# Nanobody mutations at a hydrophobic site on an archaeal nucleotidyltransferase domain

A tyrosine on a helix of the target, an archaeal polymerase beta nucleotidyltransferase domain-containing protein, meets both framework and loop residues of the starting nanobody. Beside it lie phenylalanines and leucines, bordered by charged side chains. All structures and binding outcomes described here are computed rather than measured.

Target sequence: MMHYLWQKKPKLNYSSDVFDIVQFGSSVMENSNPSDIDITVIFNKIPLKEQLEQSQSIKNQLQKFSDIPIHVKSYDLYSFFDESNFAKENILFYGKSIISGDYFSKKFGLNSKIQVYYSLINLKKKDKIRFNYMLNGKKGNYGLIKKYGGNLLKPGLIEIYPEHENVFIESIKKITDKFEIRRILY

Starting nanobody: DVQLVESGGGLVQAGGSLRLSCAASGFNLINLLMYWGRQAPGKGREWVSGIFGYRSNKAYASSVKGRFTISRDNAKNTLYLQMNNLKPEDTALYYCARVGINQRFRIFRYWGQGTQVTVSS

This is the structural model for those sequences.
């Protein structure tokens, strides 16, 4: 199901007052089944009336590319970073720009990554082998790292894109609960 | 201690130019954005211009686009605002702000006390 609007990069009519249009929430995650799509439109500074009108226009244009409801919230660059925006950290880290097709954090010169630390010490040999095949693959079959473009940084530590967090964690949990994740901006 | 100290304000005739500086110190956060805001007497705060990340992506309020230029010297931790073709409407207290994120993924915003710009007609 193609609810990944940033991959479609729809041709939208919007003014130069728009700083970015960011998709966030469950709809950006791999293997999600969202009931709606959350969008934030971020403007340079303009009057609130114009902000609301342009956001509604953007919502209407985007709705043509989606079978599920699109919810739009708007900010300017001042209000997006205000304390009252409780979603700002999530949008910064996980959000995808519909304009660029890349993570919103790139707008700030940063890369969003998930690091997963795991331990296999307490696993039986059979389960260690199963874990290695799941992560790195077996001859003729891709593992999760190659399938989703992740990196094995060293034994016990992988780095993955935030949109693949659930896929990796669900697979790891089938074999072990000895892991932790860290969100990294660099 | 995060500190932001603005300087370079003053009195200037319409059509003139000023260059504002903002010296930043004491930061232990990942920098997301630095920006200039302004507040005219009896009016609310207005966002003026911001600069993002190390690639120097820039944004401007429509009222100053083409007249103001934001820049940053990363070695000196200093933000600049070059203001050209100044108008009486630009009269305001100009303040700089810095937005950063800590190790617990919380965003904070800090700003200085400001520097006064007065444009006479």
């Amino acid at each position: 199901m193609m609810h990944y609007l940033w991959q479609k990069k729809p041709k939208l009519n919007y003014s130069s007052d728009v700083f970015d249009i960011v998709q966030f929430g469950s709809s950006v995650m791999e293997n999600s089944n969202p009931s709606d799509i959350d969008i934030t439109v971020i403007f340079n500074k303009i009057p609130l009336k114009e902000q609301l009108e342009q956001s509604q226009s953007i919502k209407n244009q985007l709705q043509k590319f989606s079978d599920i409801p699109i919810h739009v919230k708007s900010y300017d660059l001042y209000s997006f970073f205000d304390e009252s925006n409780f979603a700002k950290e999530n949008i910064l880290f996980y959000g995808k720009s519909i304009i660029s097709g890349d993570y919103f954090s790139k707008k700030f010169g940063l890369n969003s990554k998930i690091q997963v630390y795991y331990s296999l010490i307490n696993l039986k040999k059979k389960d260690k082998i199963r874990f290695n095949y799941m992560l790195n693959g077996k001859k003729g079959n891709y593992g999760l790292i190659k399938k989703y473009g992740g990196n094995l940084l060293k034994p016990g530590l992988i780095e993955i894109y935030p949109e693949h967090e659930n896929v990796f964690i669900e697979s790891i949990k089938k074999i072990t609960d000895k892991f932790e994740i860290r969100r990294i901006l660099y | 201690d995060v500190q932001l100290v603005e300087s370079g304000g003053g009195l200037v005739q319409a059509g003139g130019s000023l260059r504002l500086s903002c010296a930043a110190s004491g930061f232990n956060l990942i920098n997301l954005l630095m920006y200039w805001g302004r507040q005219a007497p009896g009016k609310g705060r207005e966002w003026v211009s911001g600069i993002f990340g190390y690639r120097s992506n820039k944004a401007y309020a429509s009222s100053v686009k083409g007249r103001f230029t934001i820049s940053r010297d990363n070695a000196k931790n200093t933000l600049y605002l070059q203001m050209n073709n100044l108008k009486p409407e630009d009269t305001a207290l100009y303040y700089c702000a810095r937005v950063g994120i800590n190790q617990r993924f919380r965003i904070f915003r800090y700003w200085g006390q400001g520097t006064q710009v007065t444009v006479s007609s």

Numbering is sequential along each chain and follows no antibody scheme. Every mutation is in the binder.

## F52->Y, I101->V and F105->L

In CDR2, F52 rests against target F19, L77 and F108. In CDR3, I101 touches target L185, and F105 covers target F93, R183, I184 and L185. The three mutations together are predicted to enhance affinity and are carried forward.

Y52 trades target L77 for K107, V101 keeps its contact, and L105 gives up only I184. Binder I107 now also reaches target L92, and binder R45 packs against target Y78. Smaller side chains may let CDR3 settle closer, although no single mutation can be credited.

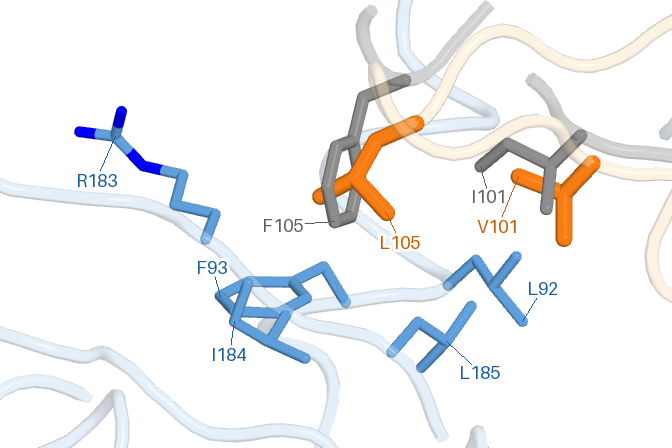
F105->L and I101->V near target F93, R183 and L185, with old side chains gray, new ones orange and target residues blue. In every panel, a dashed line is a polar contact in that particular model; the text goes by what most predictions agree on, which may be fewer bonds.

## L33->M and Y35->T

In CDR1, L33 contacts target F81, and Y35 contacts target Y78, the helical tyrosine. As a result of these mutations, much predicted affinity is lost. The candidate cannot be placed reliably on the target. A flexible methionine and a short threonine may support the two target rings poorly.

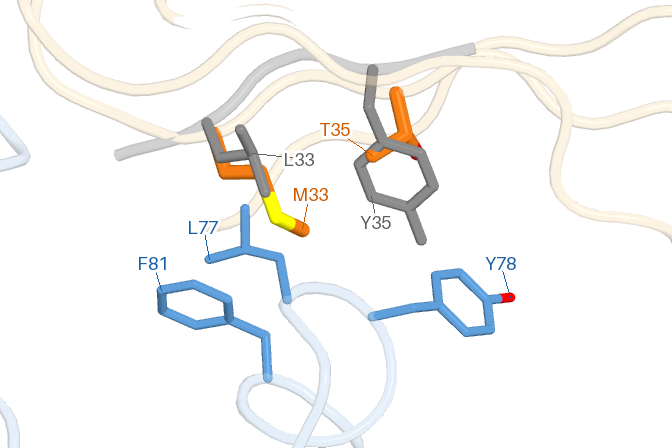
L33->M and Y35->T beside target L77, Y78 and F81.

## L32->Y and Y52->F

CDR1 residue L32 lies against target L92 and F108, while Y52 touches target F19, K107 and F108. After these mutations, the binder is predicted to hold the target far more loosely than the best design so far does. No dependable pose emerges. Since the starting design accommodates F52, crowding by the ring at position 32 is the likelier cause.

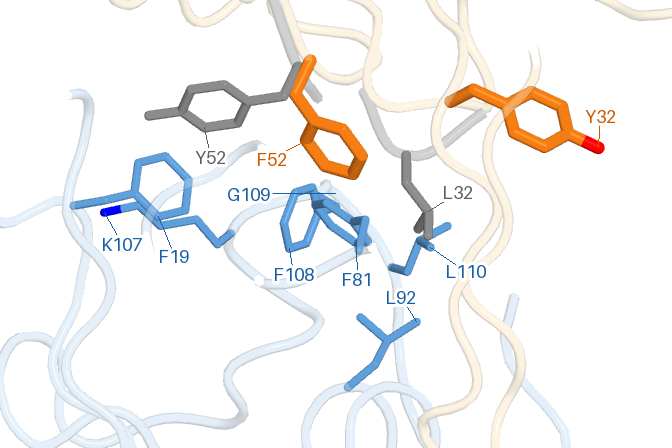
Y52->F and L32->Y, laid onto the earlier design's pose, near target F19, L92 and F108.

## G53->T, L105->W and I107->N

CDR2 residue G53 grazes target K107, F108 and G109, and L105 covers target F93, R183 and L185. Binder I107 sits among target F81, K88, E89 and L92, with a backbone hydrogen bond to E89. Incorporating these mutations is expected to reduce affinity sharply. The binding geometry is uncertain, but polar asparagine in a largely nonpolar setting, or added bulk at the other two positions, could be responsible.

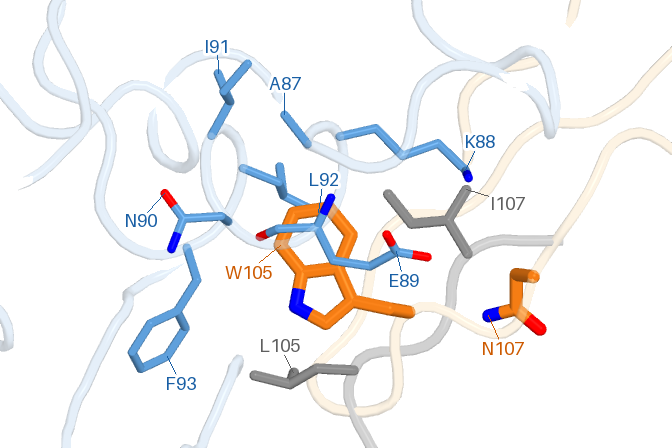
L105->W and I107->N, overlaid on the earlier design's pose, near target K88, E89, L92 and F93.

## Y52->L and R109->K

Y52 contacts target F19, K107 and F108. CDR3 residue R109 lies against target Y78, hydrogen-bonds to its backbone and forms a salt bridge with target D82. The pair is predicted to be roughly affinity-neutral and is not retained.

K109 preserves both polar interactions and leans on target F81, while L52 still meets F19 and F108. Binder R45 loses target Y78, but binder L32 and L33 gain packing. Conserved charge and hydrophobicity plausibly explain the tolerance.

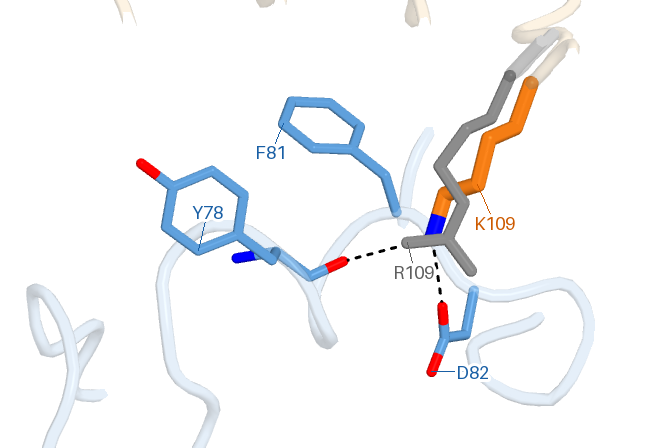
R109->K beside target Y78, F81 and D82.

## L32->F and Y35->M

L32 touches target L92 and F108, and Y35 lies near target Y78. With these mutations, a large amount of computed affinity is lost. The candidate has no well-defined pose. A rigid ring may not fit at position 32, though removing the tyrosine at 35 could matter as much.

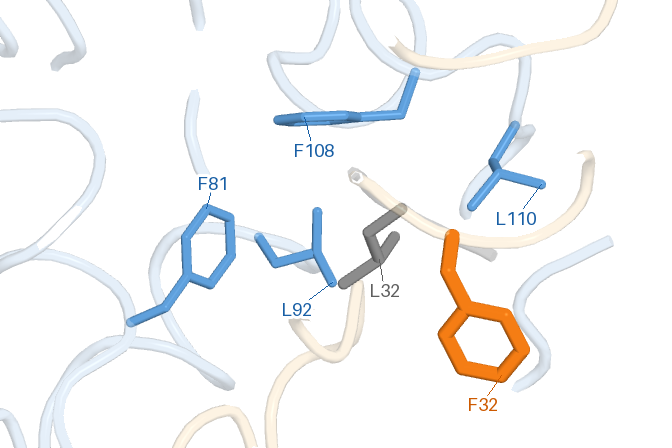
L32->F, laid onto the earlier design's pose, among target F81, L92, F108 and L110.

## L32->W, Y52->W and I107->H

L32 and Y52 share target F108, while I107 spans target F81, K88, E89 and L92. After the mutations, the modelled hold on the target is far looser than that of the best design so far. New contacts cannot be assigned with confidence. Two tryptophans may overfill the space around F108, and histidine is a poor chemical match for isoleucine.

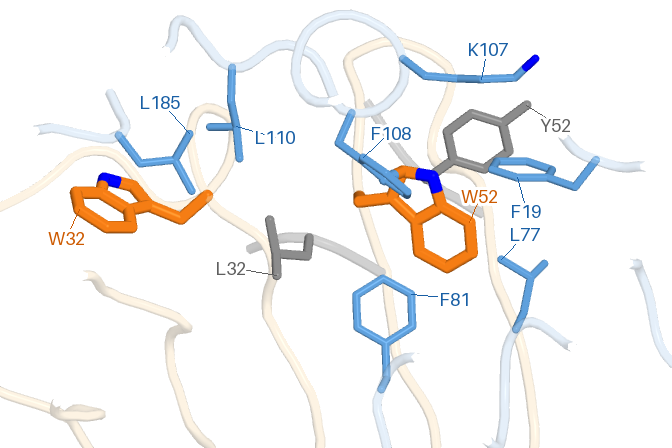
Y52->W and L32->W near target F19, F81 and F108.

## I30->L and Y54->P

CDR1 residue I30 touches target L110, and CDR2 residue Y54 has no stable contact in the best design so far. Incorporating both mutations is predicted to boost affinity, and they are carried forward.

L30 bridges target L110 and L185, and P54 rests on target G109. Binder S62 gains a backbone-to-backbone hydrogen bond with target K45, and binder V101 reaches target L92, although binder R45 loses its hydrogen bond to Y78. Leucine's different branching may extend its reach, and proline may stiffen CDR2, but their contributions are not separated.

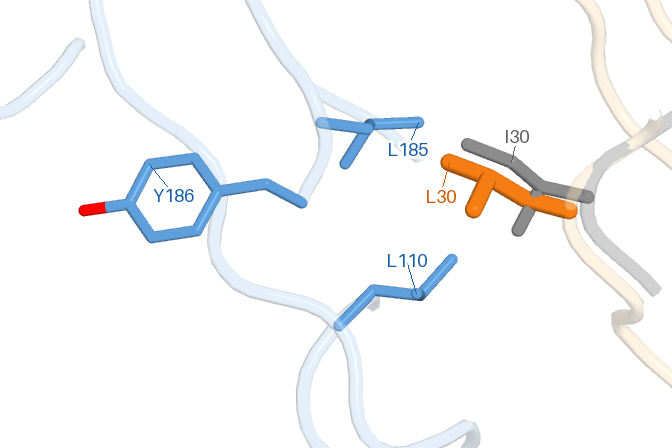
I30->L beside target L110, L185 and Y186.

## G53->I, A59->H and R109->Y

In CDR2, G53 skims target K107, F108 and G109, and A59 skims target N44 and L77. R109 engages target Y78, F81 and D82. This set is predicted to be strongly affinity-reducing.

The pose shifts. H59 hydrogen-bonds to target N44 and Y109 to the backbone of target F81, while I53 adds little. These bonds apparently fail to offset the lost D82 salt bridge and the lost contacts of binder L30 and L32 with target L185 and L92.

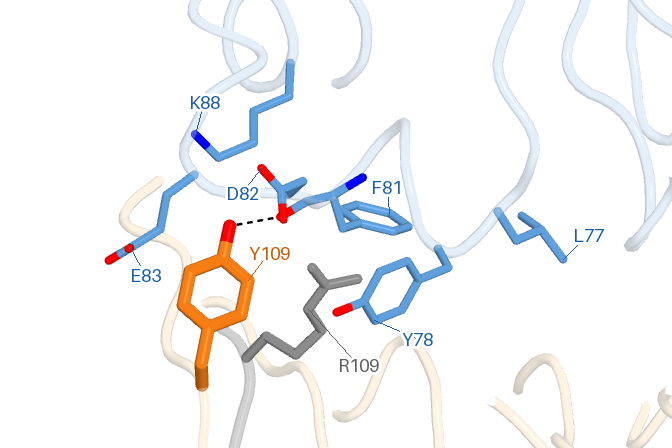
R109->Y near target Y78, F81, D82 and E83.

## P54->F and R106->Y

P54 rests on target G109, and CDR3 residue R106 brushes target E89. As a result of the mutations, predicted affinity is lost. Both new rings make only marginal contact, while binder L30 and V101 lose target L110 and L92, respectively. The added bulk seems to disturb existing packing without supplying its own.

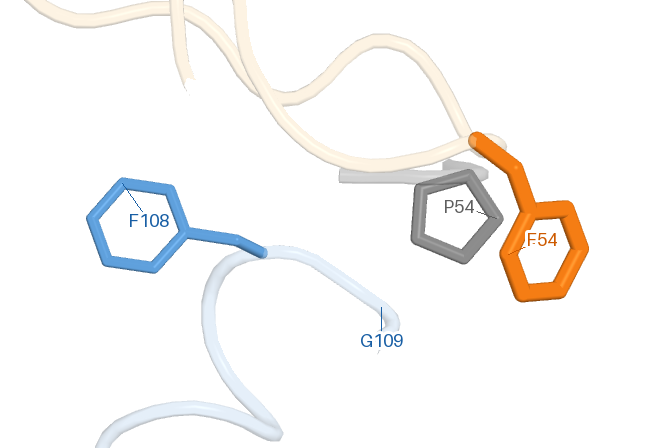
P54->F beside target F108 and G109.

## A59->H, R106->H and R109->F

A59 lightly touches target N44 and L77, R106 grazes target E89, and R109 engages target Y78, F81 and D82. After these mutations, the binder is expected to hold on far more loosely than the best design so far does.

H59 again hydrogen-bonds to N44, but neither H106 nor F109 keeps a stable contact, and binder L33 leaves F81. Phenylalanine cannot replace arginine's charge or side-chain hydrogen bonding, a likely contributor to the loss.

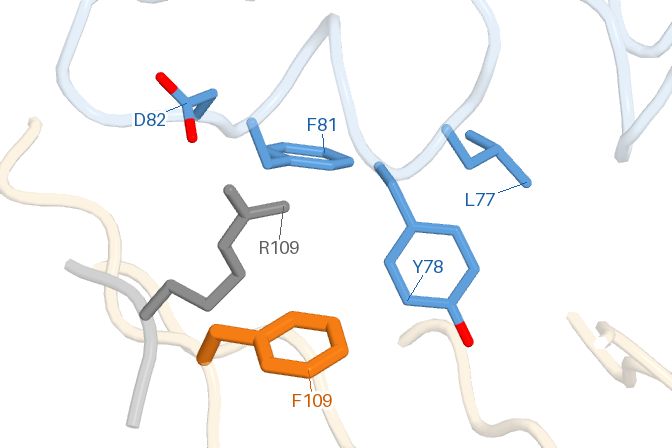
R109->F near target Y78, F81 and D82.

## Y35->V and R106->H

Y35 now only grazes target Y78, as R106 does target E89. Incorporating these mutations is predicted to reduce affinity greatly. No reliable pose is found, and the light original contacts do not explain so large an effect. Y35 may help support the binder's own loops.

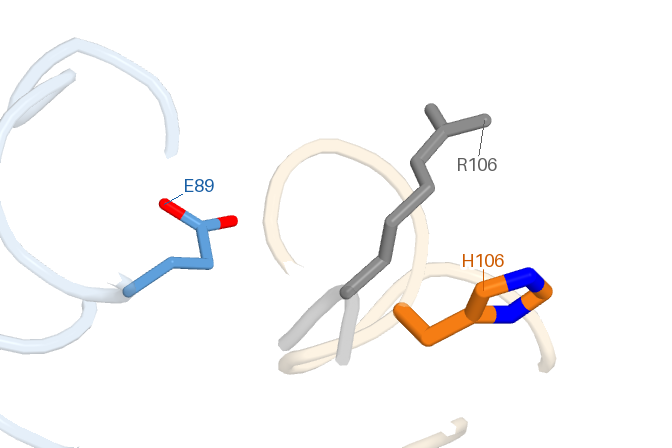
R106->H beside target E89.

## N31->P and L32->I

CDR1 residue N31 brushes target F108, and L32 contacts target L92 and F108. The pair is computed to be about affinity-neutral and is not kept. P31 remains peripheral, while I32 keeps F108 and exchanges L92 for target F81. An aliphatic side chain of the same size appears to suit this space.

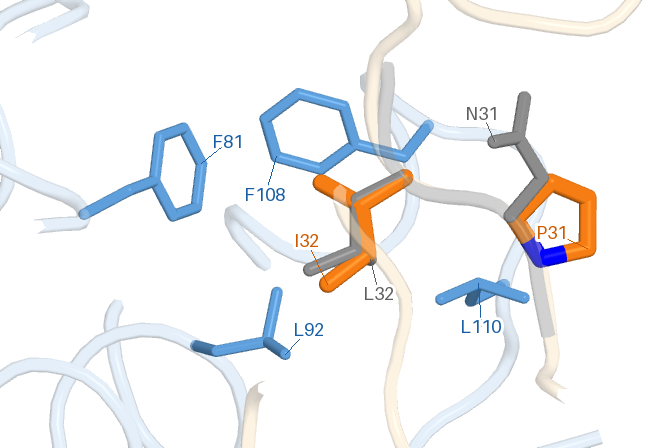
L32->I and N31->P near target F81, L92, F108 and L110.

## L32->F and I107->Y

L32 meets target L92 and F108, and I107 meets target F81, K88, E89 and L92. As a result of these mutations, predicted affinity falls steeply. The candidate's placement is uncertain. Both original residues converge on L92, where there may be too little room for rings.

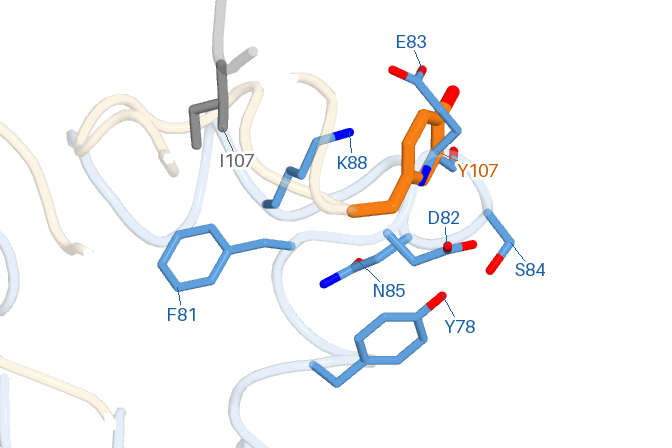
I107->Y, overlaid on the earlier design's pose, near target F81, D82 and K88.

## Y52->T and A59->Y

Y52 covers target F19, K107 and F108, while A59 skims target N44 and L77. After the mutations, the predicted grip is looser than that of the best design so far.

T52 retains only F108, and Y59 packs against F19 and N44. Framework residues A61 and S62 lose their hold on target K45, including the backbone hydrogen bond. The new tyrosine apparently cannot make up for these losses.

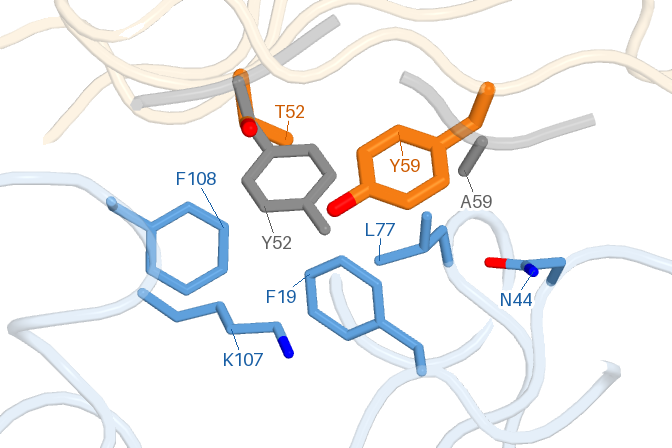
Y52->T and A59->Y near target F19, N44 and F108.

## I107->L and R109->F

I107 sits among target F81, K88, E89 and L92, and R109 links to target Y78, F81 and D82. Incorporating both mutations is expected to reduce affinity severely. No trustworthy pose results. Loss of the positive charge would fit the other aromatic replacements at 109, although altered branching at 107 may also contribute.

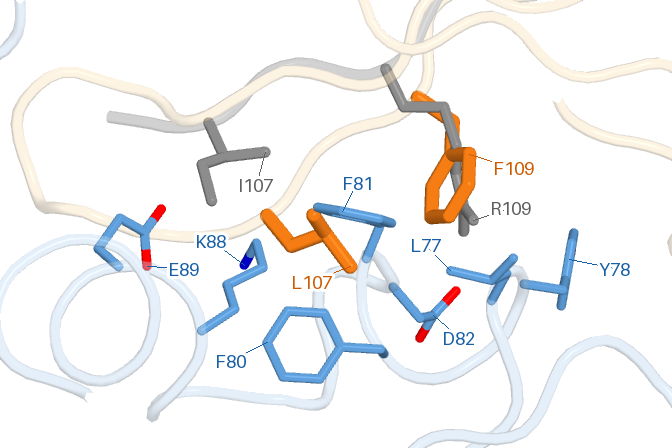
I107->L and R109->F, laid onto the earlier design's pose, near target Y78, F81, D82 and E89.

## The final design and what the target favors

The best design overall carries I30->L, F52->Y, Y54->P, I101->V and F105->L. It is predicted to bind far better than the starting nanobody, with a confidently modelled interface.

Final sequence: DVQLVESGGGLVQAGGSLRLSCAASGFNLLNLLMYWGRQAPGKGREWVSGIYGPRSNKAYASSVKGRFTISRDNAKNTLYLQMNNLKPEDTALYYCARVGVNQRLRIFRYWGQGTQVTVSS

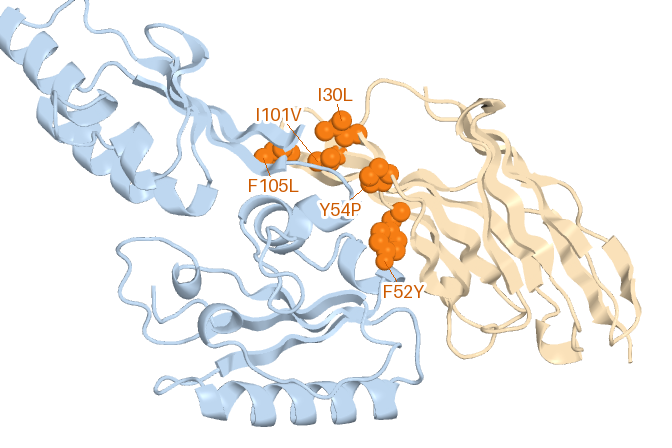
The whole final complex, with the target pale blue, the binder pale orange and side chains that differ from the start as orange spheres.

The predictions favor medium-sized aliphatic side chains over the target's hydrophobic surface. Binder L32, L33, V99 and I107 cover target F81, L92 and F108, while binder L30, V101 and L105 gather around target L185. Position 52 appears to need enough hydrophobic bulk to span target F19 and F108, as tyrosine and leucine do, and proline suits position 54.

Around this core, the predictions favor arginine or lysine at 109, paired with target D82 and the backbone of Y78. The framework also contributes: R45, W47 and W111 surround target Y78, S62 bonds to target K45, and K65 forms a salt bridge with target D17.

The predictions disfavor rings at 32 or 109, replacement of Y35 or I107, and larger residues at 53 or 59. Each of these appears only alongside other mutations, so the cautions rest on recurring patterns rather than isolated effects.